Mutating a minibinder against the PduO protein

PduO target sequence: MALVTKDLSLDQAQSAIAAAIGKATELGCLSDIALVDAGANLKAFVRMDGALLGSIDVALKKARTARLFNLPSGTIGELSRPEGPLYGIEHSNGGLVSFGGGIPIADGDTVIGAIGVSGDSVENDQAIAQAGAEAIQRPPPR

Starting binder sequence: RKSLDDPDAADAIFEWMRDDWRRNFGGEAERLIAATDAIQAAYRTDPAIRALLDEVFTTLPPYRAFMERNGFE

Predicted starting complex, target first:
């Protein structure tokens, strides 16, 4: 029996990107925004006009980091400090980015992908990523 | 209803993470499982790691959803 996995759809990725762009615009930020699927493969990417070219790879790697570890990329940064349980983990998996702006995306309790955002402060990148993730992860109805 | 003070709740979260990686990453799962073992060990012994991860487990949607489904708070 082949394994079944739940995966991020293109429609979901597009909704996340639209919400992330909206938040970036609200904050006055120009961002690179990456969505990866359940296998941590690139699903969708947008670079806002004028966003930093150097943040393209960073946004992708934040998304991959969040999906691979099912933790925000900033949390991996805290775990990877000297004396931490994951010191040096950034050298694994083809290179990880371990600061804020990467967030896993779920459908219920199943992680289906992740978003990564780069181009501004860590706080702004995280807020933009959160807006994108929330566009997919609506609270359950009461 | 169990809380994160109950070691069964945190252990269930870490096992759920391992199961996700086995399902989605095949042969690369070993490295991710080893990382999870290290995190879980630190969670049990280091109050700063405990606090860091308790924040994630109680606020991030997949962990909240897992906890709610399993009757954890």
């Amino acid at each position: 029996m082949a394994l079944v996995t739940k995966d991020l759809s293109l429609d979901q990725a597009q909704s996340a990107i639209a919400a992330a762009i909206g938040k970036a615009t609200e904050l006055g930020c120009l961002s690179d925004i990456a969505l990866v699927d359940a296998g941590a493969n690139l699903k969708a990417f947008v670079r806002m006009d004028g966003a930093l070219l150097g943040s393209i790879d960073v946004a992708l790697k934040k998304a991959r980091t969040a999906r691979l570890f099912n933790l925000p990329s900033g949390t991996i940064g805290e775990l990877s400090r000297p004396e931490g349980p994951l010191y040096g983990i950034e050298h694994s998996n083809g290179g990880l980015v371990s600061f804020g702006g990467g967030i896993p995306i779920a459908d219920g309790d199943t992680v289906i992908g992740a978003i990564g955002v780069s181009g501004d402060s860590v706080e702004n990148d995280q807020a933009i990523a959160q807006a994108g993730a929330e566009a997919i992860q609506r609270p359950p109805p009461r | 209803r169990k809380s994160l003070d109950d070691p069964d709740a945190a252990d269930a979260i870490f096992e759920w993470m391992r199961d996700d990686w086995r399902r989605n990453f095949g042969g690369e799962a070993e490295r991710l499982i080893a990382a999870t073992d290290a995190i879980q060990a630190a969670y049990r012994t280091d109050p700063a790691i405990r606090a860091l991860l308790d924040e994630v487990f109680t606020t991030l949607p997949p962990y909240r959803a897992f906890m709610e489904r399993n009757g954890f708070e």

All structures and binding outcomes here are computed predictions, not measurements.

What do binder mutations F25D in helix 1 and A38W in helix 2 do? Predicted affinity decreases, so the starting design remains the reference, the best design so far. Phe25 rests against target Gly39, Arg67 and Leu68, while Ala38 grazes target Pro85. The variant has no reliable pose; burying a charge or adding a bulky ring could be responsible.

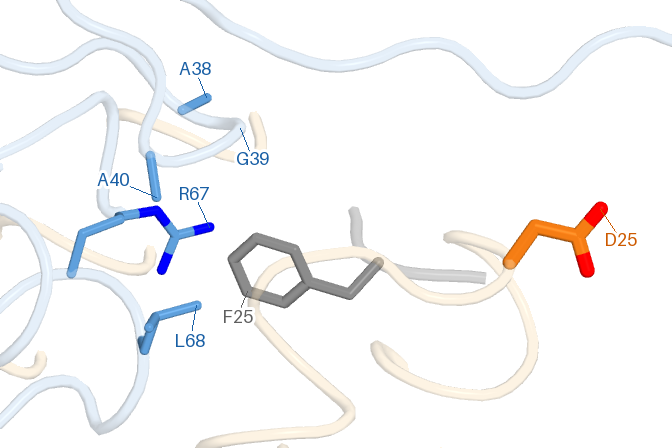
F25D, overlaid on the earlier pose near target Gly39, Arg67 and Leu68, with the old side chain gray, the new one orange and target residues blue. Dashes in these pictures mark polar contacts in a single prediction; some don't hold up in repeat predictions, and the text doesn't count them.

How does I49V in helix 3 fare? It scores level with the reference and is not kept. Ile49 touches target Leu79 and Pro85, whereas the shorter valine reaches only Leu79, suggesting that this Pro85 contact is dispensable.

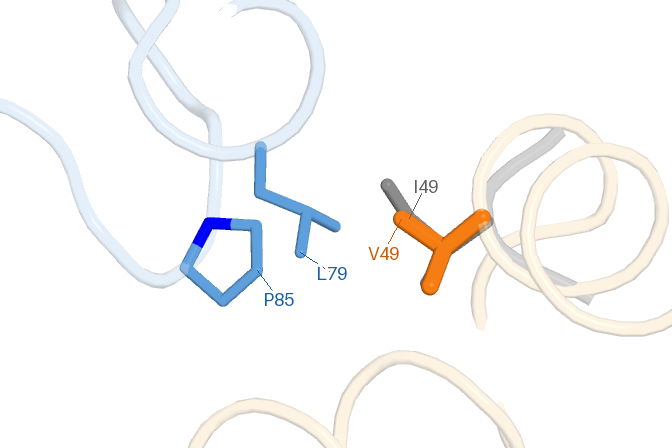
I49V beside target Leu79 and Pro85.

What about A38I in helix 2 with R69T in helix 4? Predicted affinity hardly changes, and the reference stays. Ile38 settles against target Pro85 and Leu86, but Thr69 loses arginine's salt bridge to target Asp109. The gain and loss may cancel, or both may be minor.

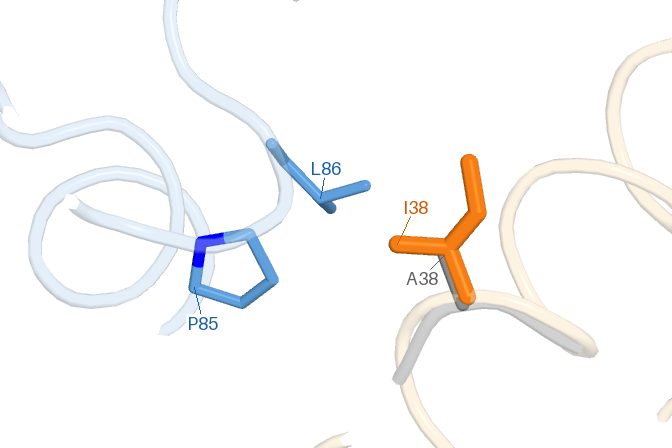
A38I beside target Pro85 and Leu86.

What follows from D20M in helix 1 and Y63M in helix 4? The modelled interaction gets weaker, and both are dropped. Asp20 forms a salt bridge with target Arg67 and a hydrogen bond with target Asn70, whose backbone bonds to binder Tyr63. Methionine is poorly suited to either role, though no dependable pose emerges to confirm this.

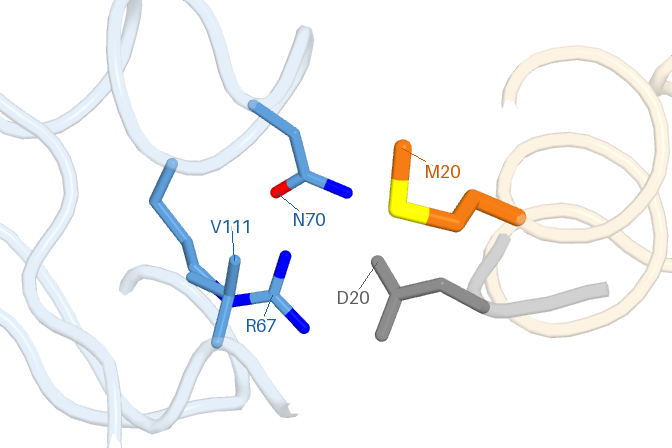
D20M near target Arg67 and Asn70.

How do R22F in helix 1 and L52Y in helix 3 fare? They score below the reference, with an uncertain pose. Arg22 has no lasting target contact, while Leu52 nestles against target Thr75, Glu78 and Leu79. Tyrosine may be too large there, but its effect is not isolated.

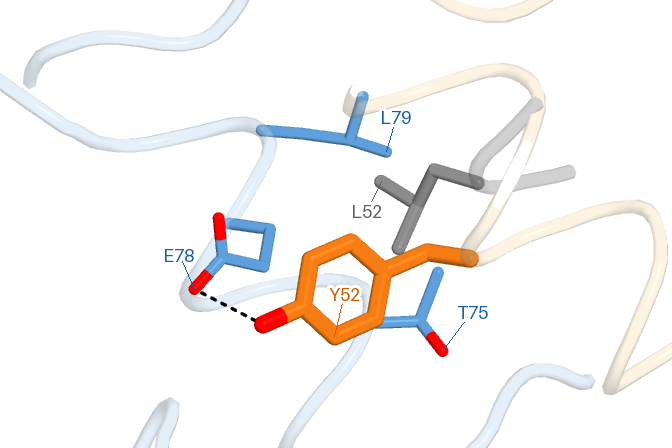
L52Y beside target Thr75, Glu78 and Leu79.

What happens when helix 4 takes Y63T and A65H? The modelled interaction is about as strong, and neither is kept. Thr63 loses the hydrogen bond to the backbone of target Asn70, while His65 keeps alanine's contacts with target Gly108 and Asp109. That bond therefore seems nonessential, at least in this pairing.

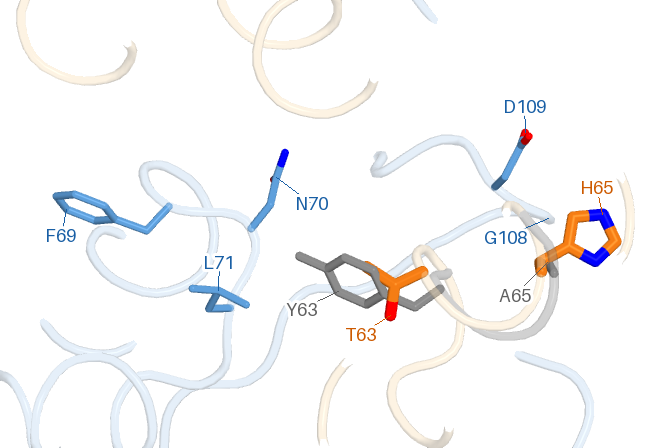
Y63T and A65H near target Asn70, Gly108 and Asp109.

Where do I39F in helix 2 and P62Y in helix 4 lead? The pair is predicted to destabilize the complex and is set aside. Ile39 lies against target Leu79 and Leu86, and Pro62 against target Ala106 and Val111. An aromatic ring could crowd either patch, but the variant's placement is too doubtful to tell.

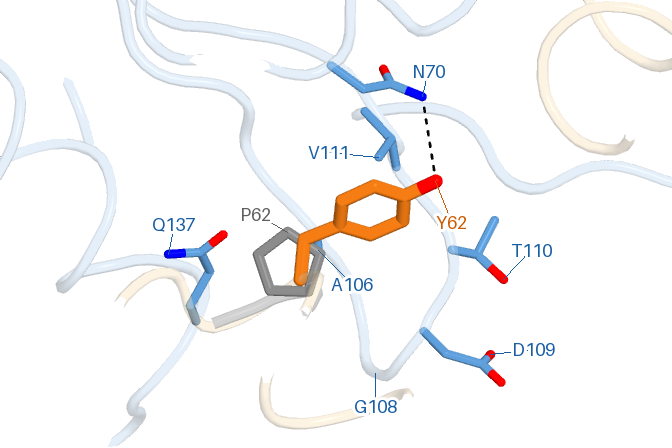
P62Y near target Ala106, Asp109 and Val111.

What does A35M do in helix 2? Predicted affinity holds steady, leaving the reference in place. Alanine only brushes target Phe69 and Leu86, whereas methionine lies against both and reaches target Ile89. Extra hydrophobic contact here brings no evident benefit.

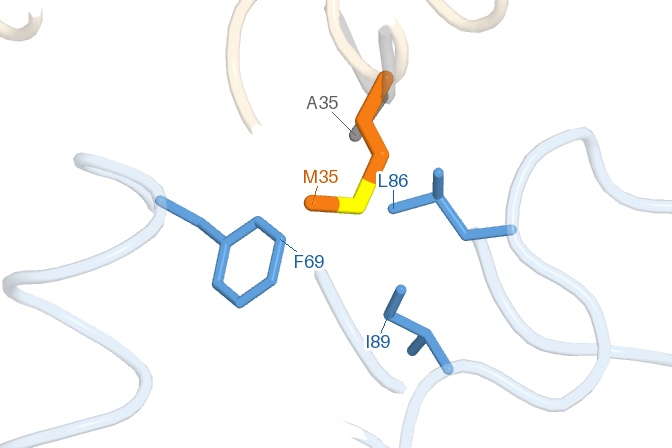
A35M beside target Phe69, Leu86 and Ile89.

How does the design respond to E28D in helix 2? Predicted affinity increases, and this variant becomes the reference. The side chain keeps its negative charge and shortens by one carbon. Neither version touches the target consistently, so the contacts do not explain the gain.

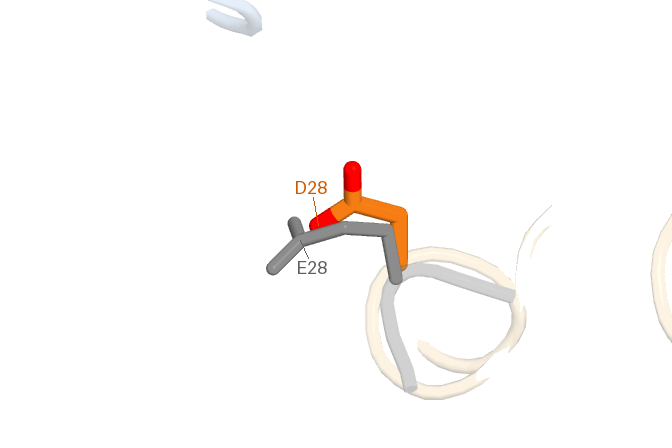
E28D, with no target residue close enough to be drawn.

What comes of W16R in helix 1? It is predicted to stabilize the complex and joins E28D in the reference. Trp16 leans on target Asp109, while Arg16 hydrogen-bonds to that residue's backbone, and a positive charge plausibly suits this acidic spot. Neighbouring contacts change too: binder Met17 meets target Leu71, binder Trp21 moves its backbone bond from target Leu68 to Phe69, and binder Asp20 loses its salt bridge.

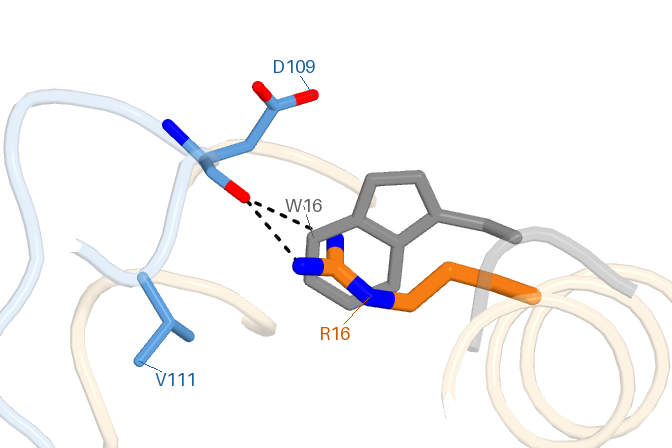
W16R beside target Asp109 and Val111.

What is the effect of M17Q in helix 1? The modelled interaction gets weaker, so methionine stays. Gln17 trades a hydrophobic contact with target Leu71 for a hydrogen bond to target Asn70. The Asp20 salt bridge returns, but binder Trp21 and Phe25 lose interactions with target Phe69. In this setting, the exchange appears unfavorable.

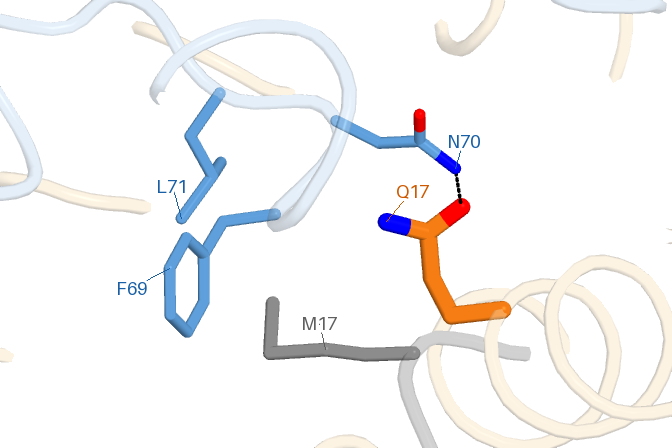
M17Q near target Phe69, Asn70 and Leu71.

What happens with L52S in helix 3? Predicted affinity decreases, and the mutation is dropped. Serine still touches target Glu78 but loses leucine's contacts with target Thr75 and Leu79. A small polar side chain probably leaves this partly hydrophobic patch uncovered.

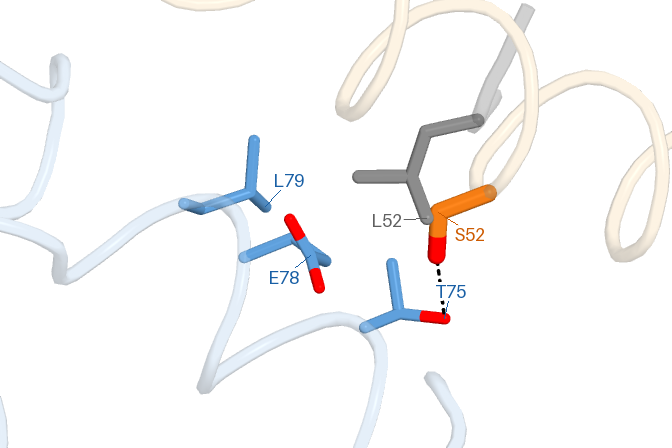
L52S beside target Thr75, Glu78 and Leu79.

How do A38L in helix 2 and A65Y in helix 4 work together? They score below the reference and are not kept. Leu38 meets target Leu86 instead of grazing Pro85, and Tyr65 extends beyond target Gly108 and Asp109 to Pro139 and Pro140. Meanwhile, helix 1 loses hydrogen bonds to the backbone of target Leu68 and Phe69, which may outweigh the added contact.

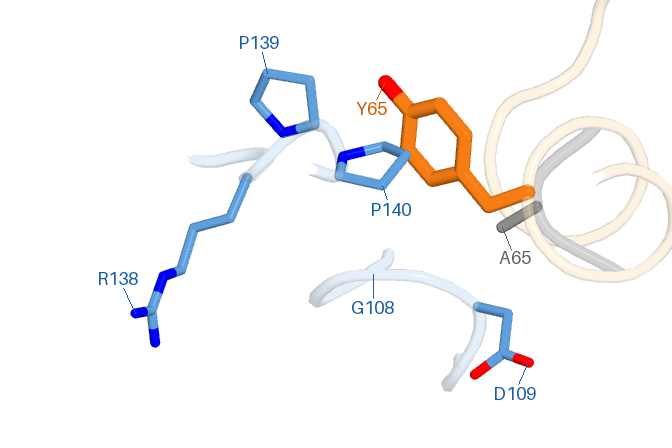
A65Y near target Gly108, Asp109, Pro139 and Pro140.

What if helix 1 takes R16F and W21R? The combination is predicted to destabilize the complex, and the reference stands. Phe16 touches target Asp109 but cannot supply arginine's hydrogen bond. Arg21 bonds to the backbone of target Leu68 and Phe69, yet gives up tryptophan's contact with target Leu86 and brings a charge to a hydrophobic area. Either change could be costly.

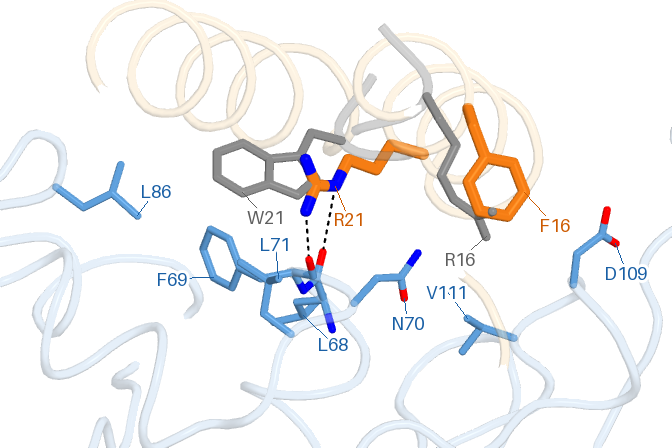
R16F and W21R near target Leu68, Phe69, Leu86 and Asp109.

What about W21L with L60S, in the loop before helix 4? The modelled interaction gets weaker, and both are discarded. Leu21 just brushes target Leu68, losing tryptophan's hold on target Phe69 and Leu86. Ser60 loses leucine's contacts with target Pro72 and Pro104, and the binder shifts, perhaps because two anchors loosen at once.

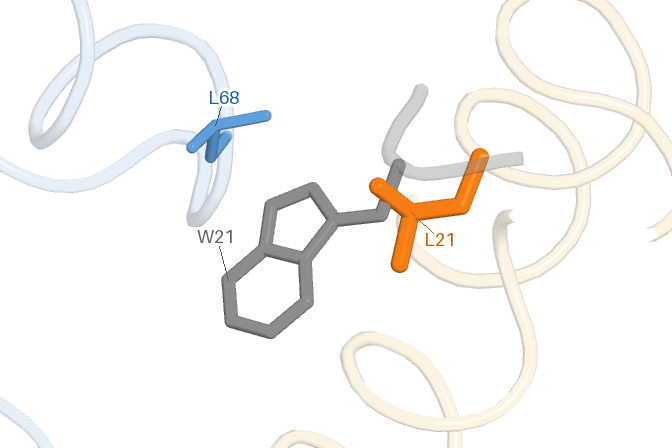
W21L near target Leu68, with the old binder overlaid on the new pose.

How does A38V in helix 2 fare? Predicted affinity decreases, so alanine remains. Valine sits against target Pro85 and Leu86, but helix 1 loses its contact with target Leu71 and hydrogen bonds to target Leu68 and Phe69. That rearrangement may be the cost; no variant with a larger residue at this position has scored above its reference.

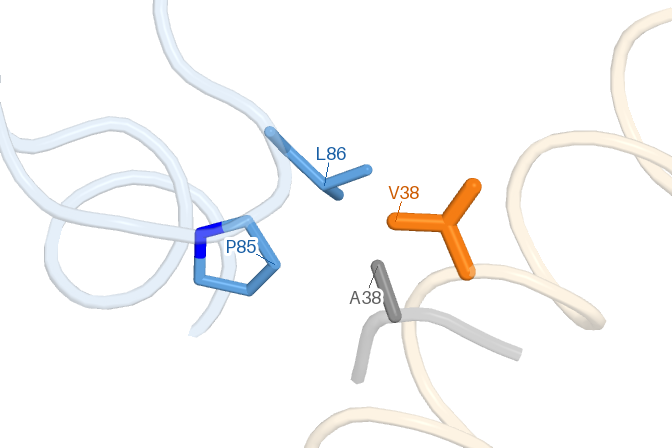
A38V beside target Pro85 and Leu86.

What follows from W21Q with E73D at the binder's C-terminus? The modelled interaction gets stronger, and both enter the reference. Gln21 only skims target Leu68, giving up tryptophan's contacts with target Phe69 and Leu86, and neither acid at position 73 has a lasting target contact. However, binder Arg16 gains a salt bridge to target Asp109, and binder Asp20 regains one to target Arg67. These may help, but they also appeared with W21L and L60S, so they cannot guarantee a gain.

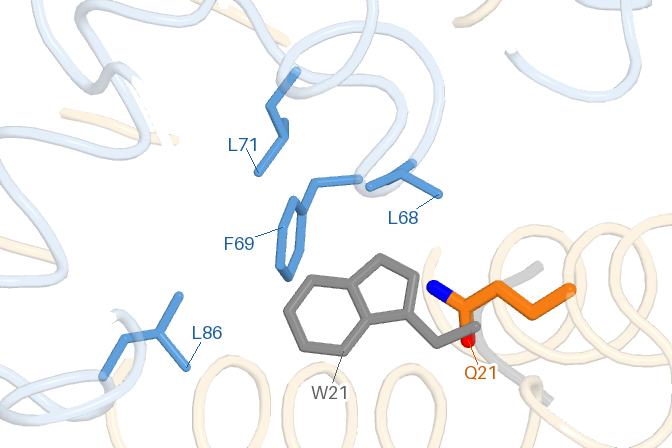
W21Q near target Leu68, Phe69, Leu71 and Leu86.

What do R16F and L60N do together? Predicted affinity decreases sharply, and neither is kept. Phe16 still touches target Asp109 but loses the salt bridge and the hydrogen bonds to it and to target Thr110. Polar Asn60 scarcely reaches target Pro72 and leaves target Pro104. Both losses probably matter, though their shares cannot be separated.

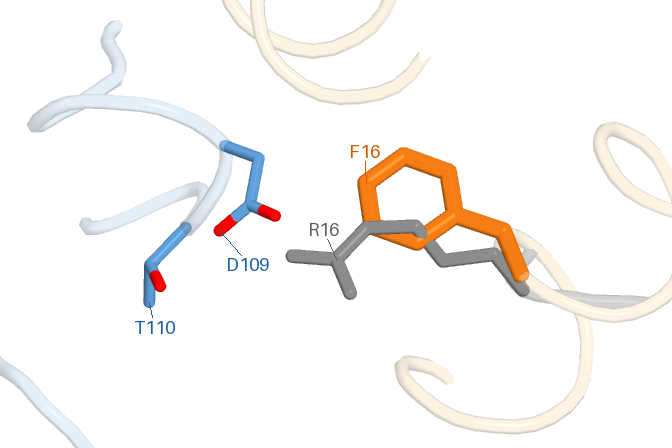
R16F beside target Asp109 and Thr110.

How does M17Q fare alongside P62N in helix 4? The pair scores above the reference and replaces it. Gln17 leaves target Leu71 and hydrogen-bonds to target Asn70 and the backbone of target Leu68, which binder Gln21 now bonds to as well. Asn62 retains proline's contacts with target Ala106, Asp109 and Val111. Since M17Q alone scored lower while Trp21 was present, its value may depend on having Gln21 nearby, or P62N may supply the gain.

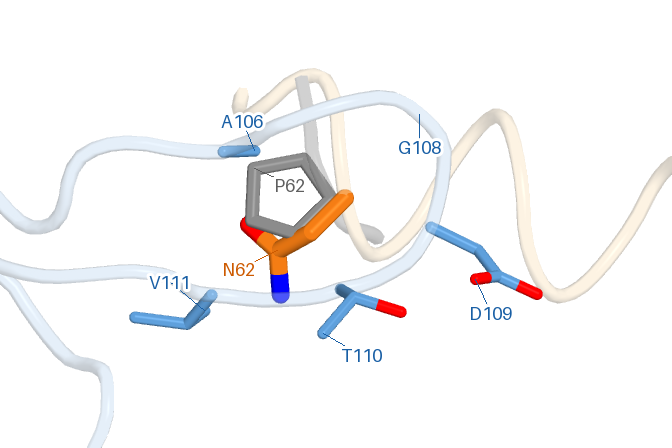
P62N near target Ala106, Asp109 and Val111.

Which design is best overall? This last one, carrying W16R, M17Q, W21Q, E28D, P62N and E73D, has a predicted affinity far above that of the start.

Final binder sequence: RKSLDDPDAADAIFERQRDDQRRNFGGDAERLIAATDAIQAAYRTDPAIRALLDEVFTTLPNYRAFMERNGFD

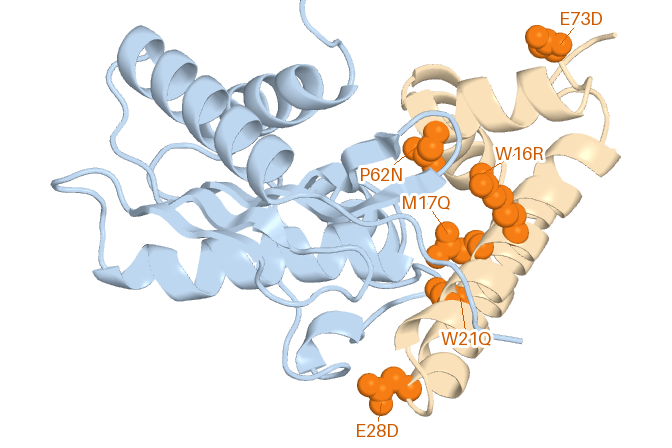
The whole final complex, with the target pale blue, the binder pale orange and the mutated side chains as orange spheres.

What does this target want from a binder? The predictions favor a polar network on helix 1: Arg16 paired with target Asp109, Asp20 with target Arg67 and Asn70, and glutamines at 17 and 21, taken together, bonding to the backbone of target Leu68. Alongside it they favor keeping hydrophobic anchors: Phe25 against target Gly39, Arg67 and Leu68, Ile39 against target Leu79 and Leu86, Leu52 against target Thr75 and Leu79, and Leu60 against target Pro72 and Pro104. Aspartate is preferred to glutamate at binder position 28, for no reason visible in the contacts.

The predictions disfavor serine at binder position 52 and valine at 38. On the less certain evidence of paired mutations, they also disfavor phenylalanine at 16, methionine at 20, aspartate at 25, small polar residues at 60, and aromatic rings at 39, 52 or 62. Simply adding bulk at 35, 38 or 65 brings no predicted gain in the variants tried.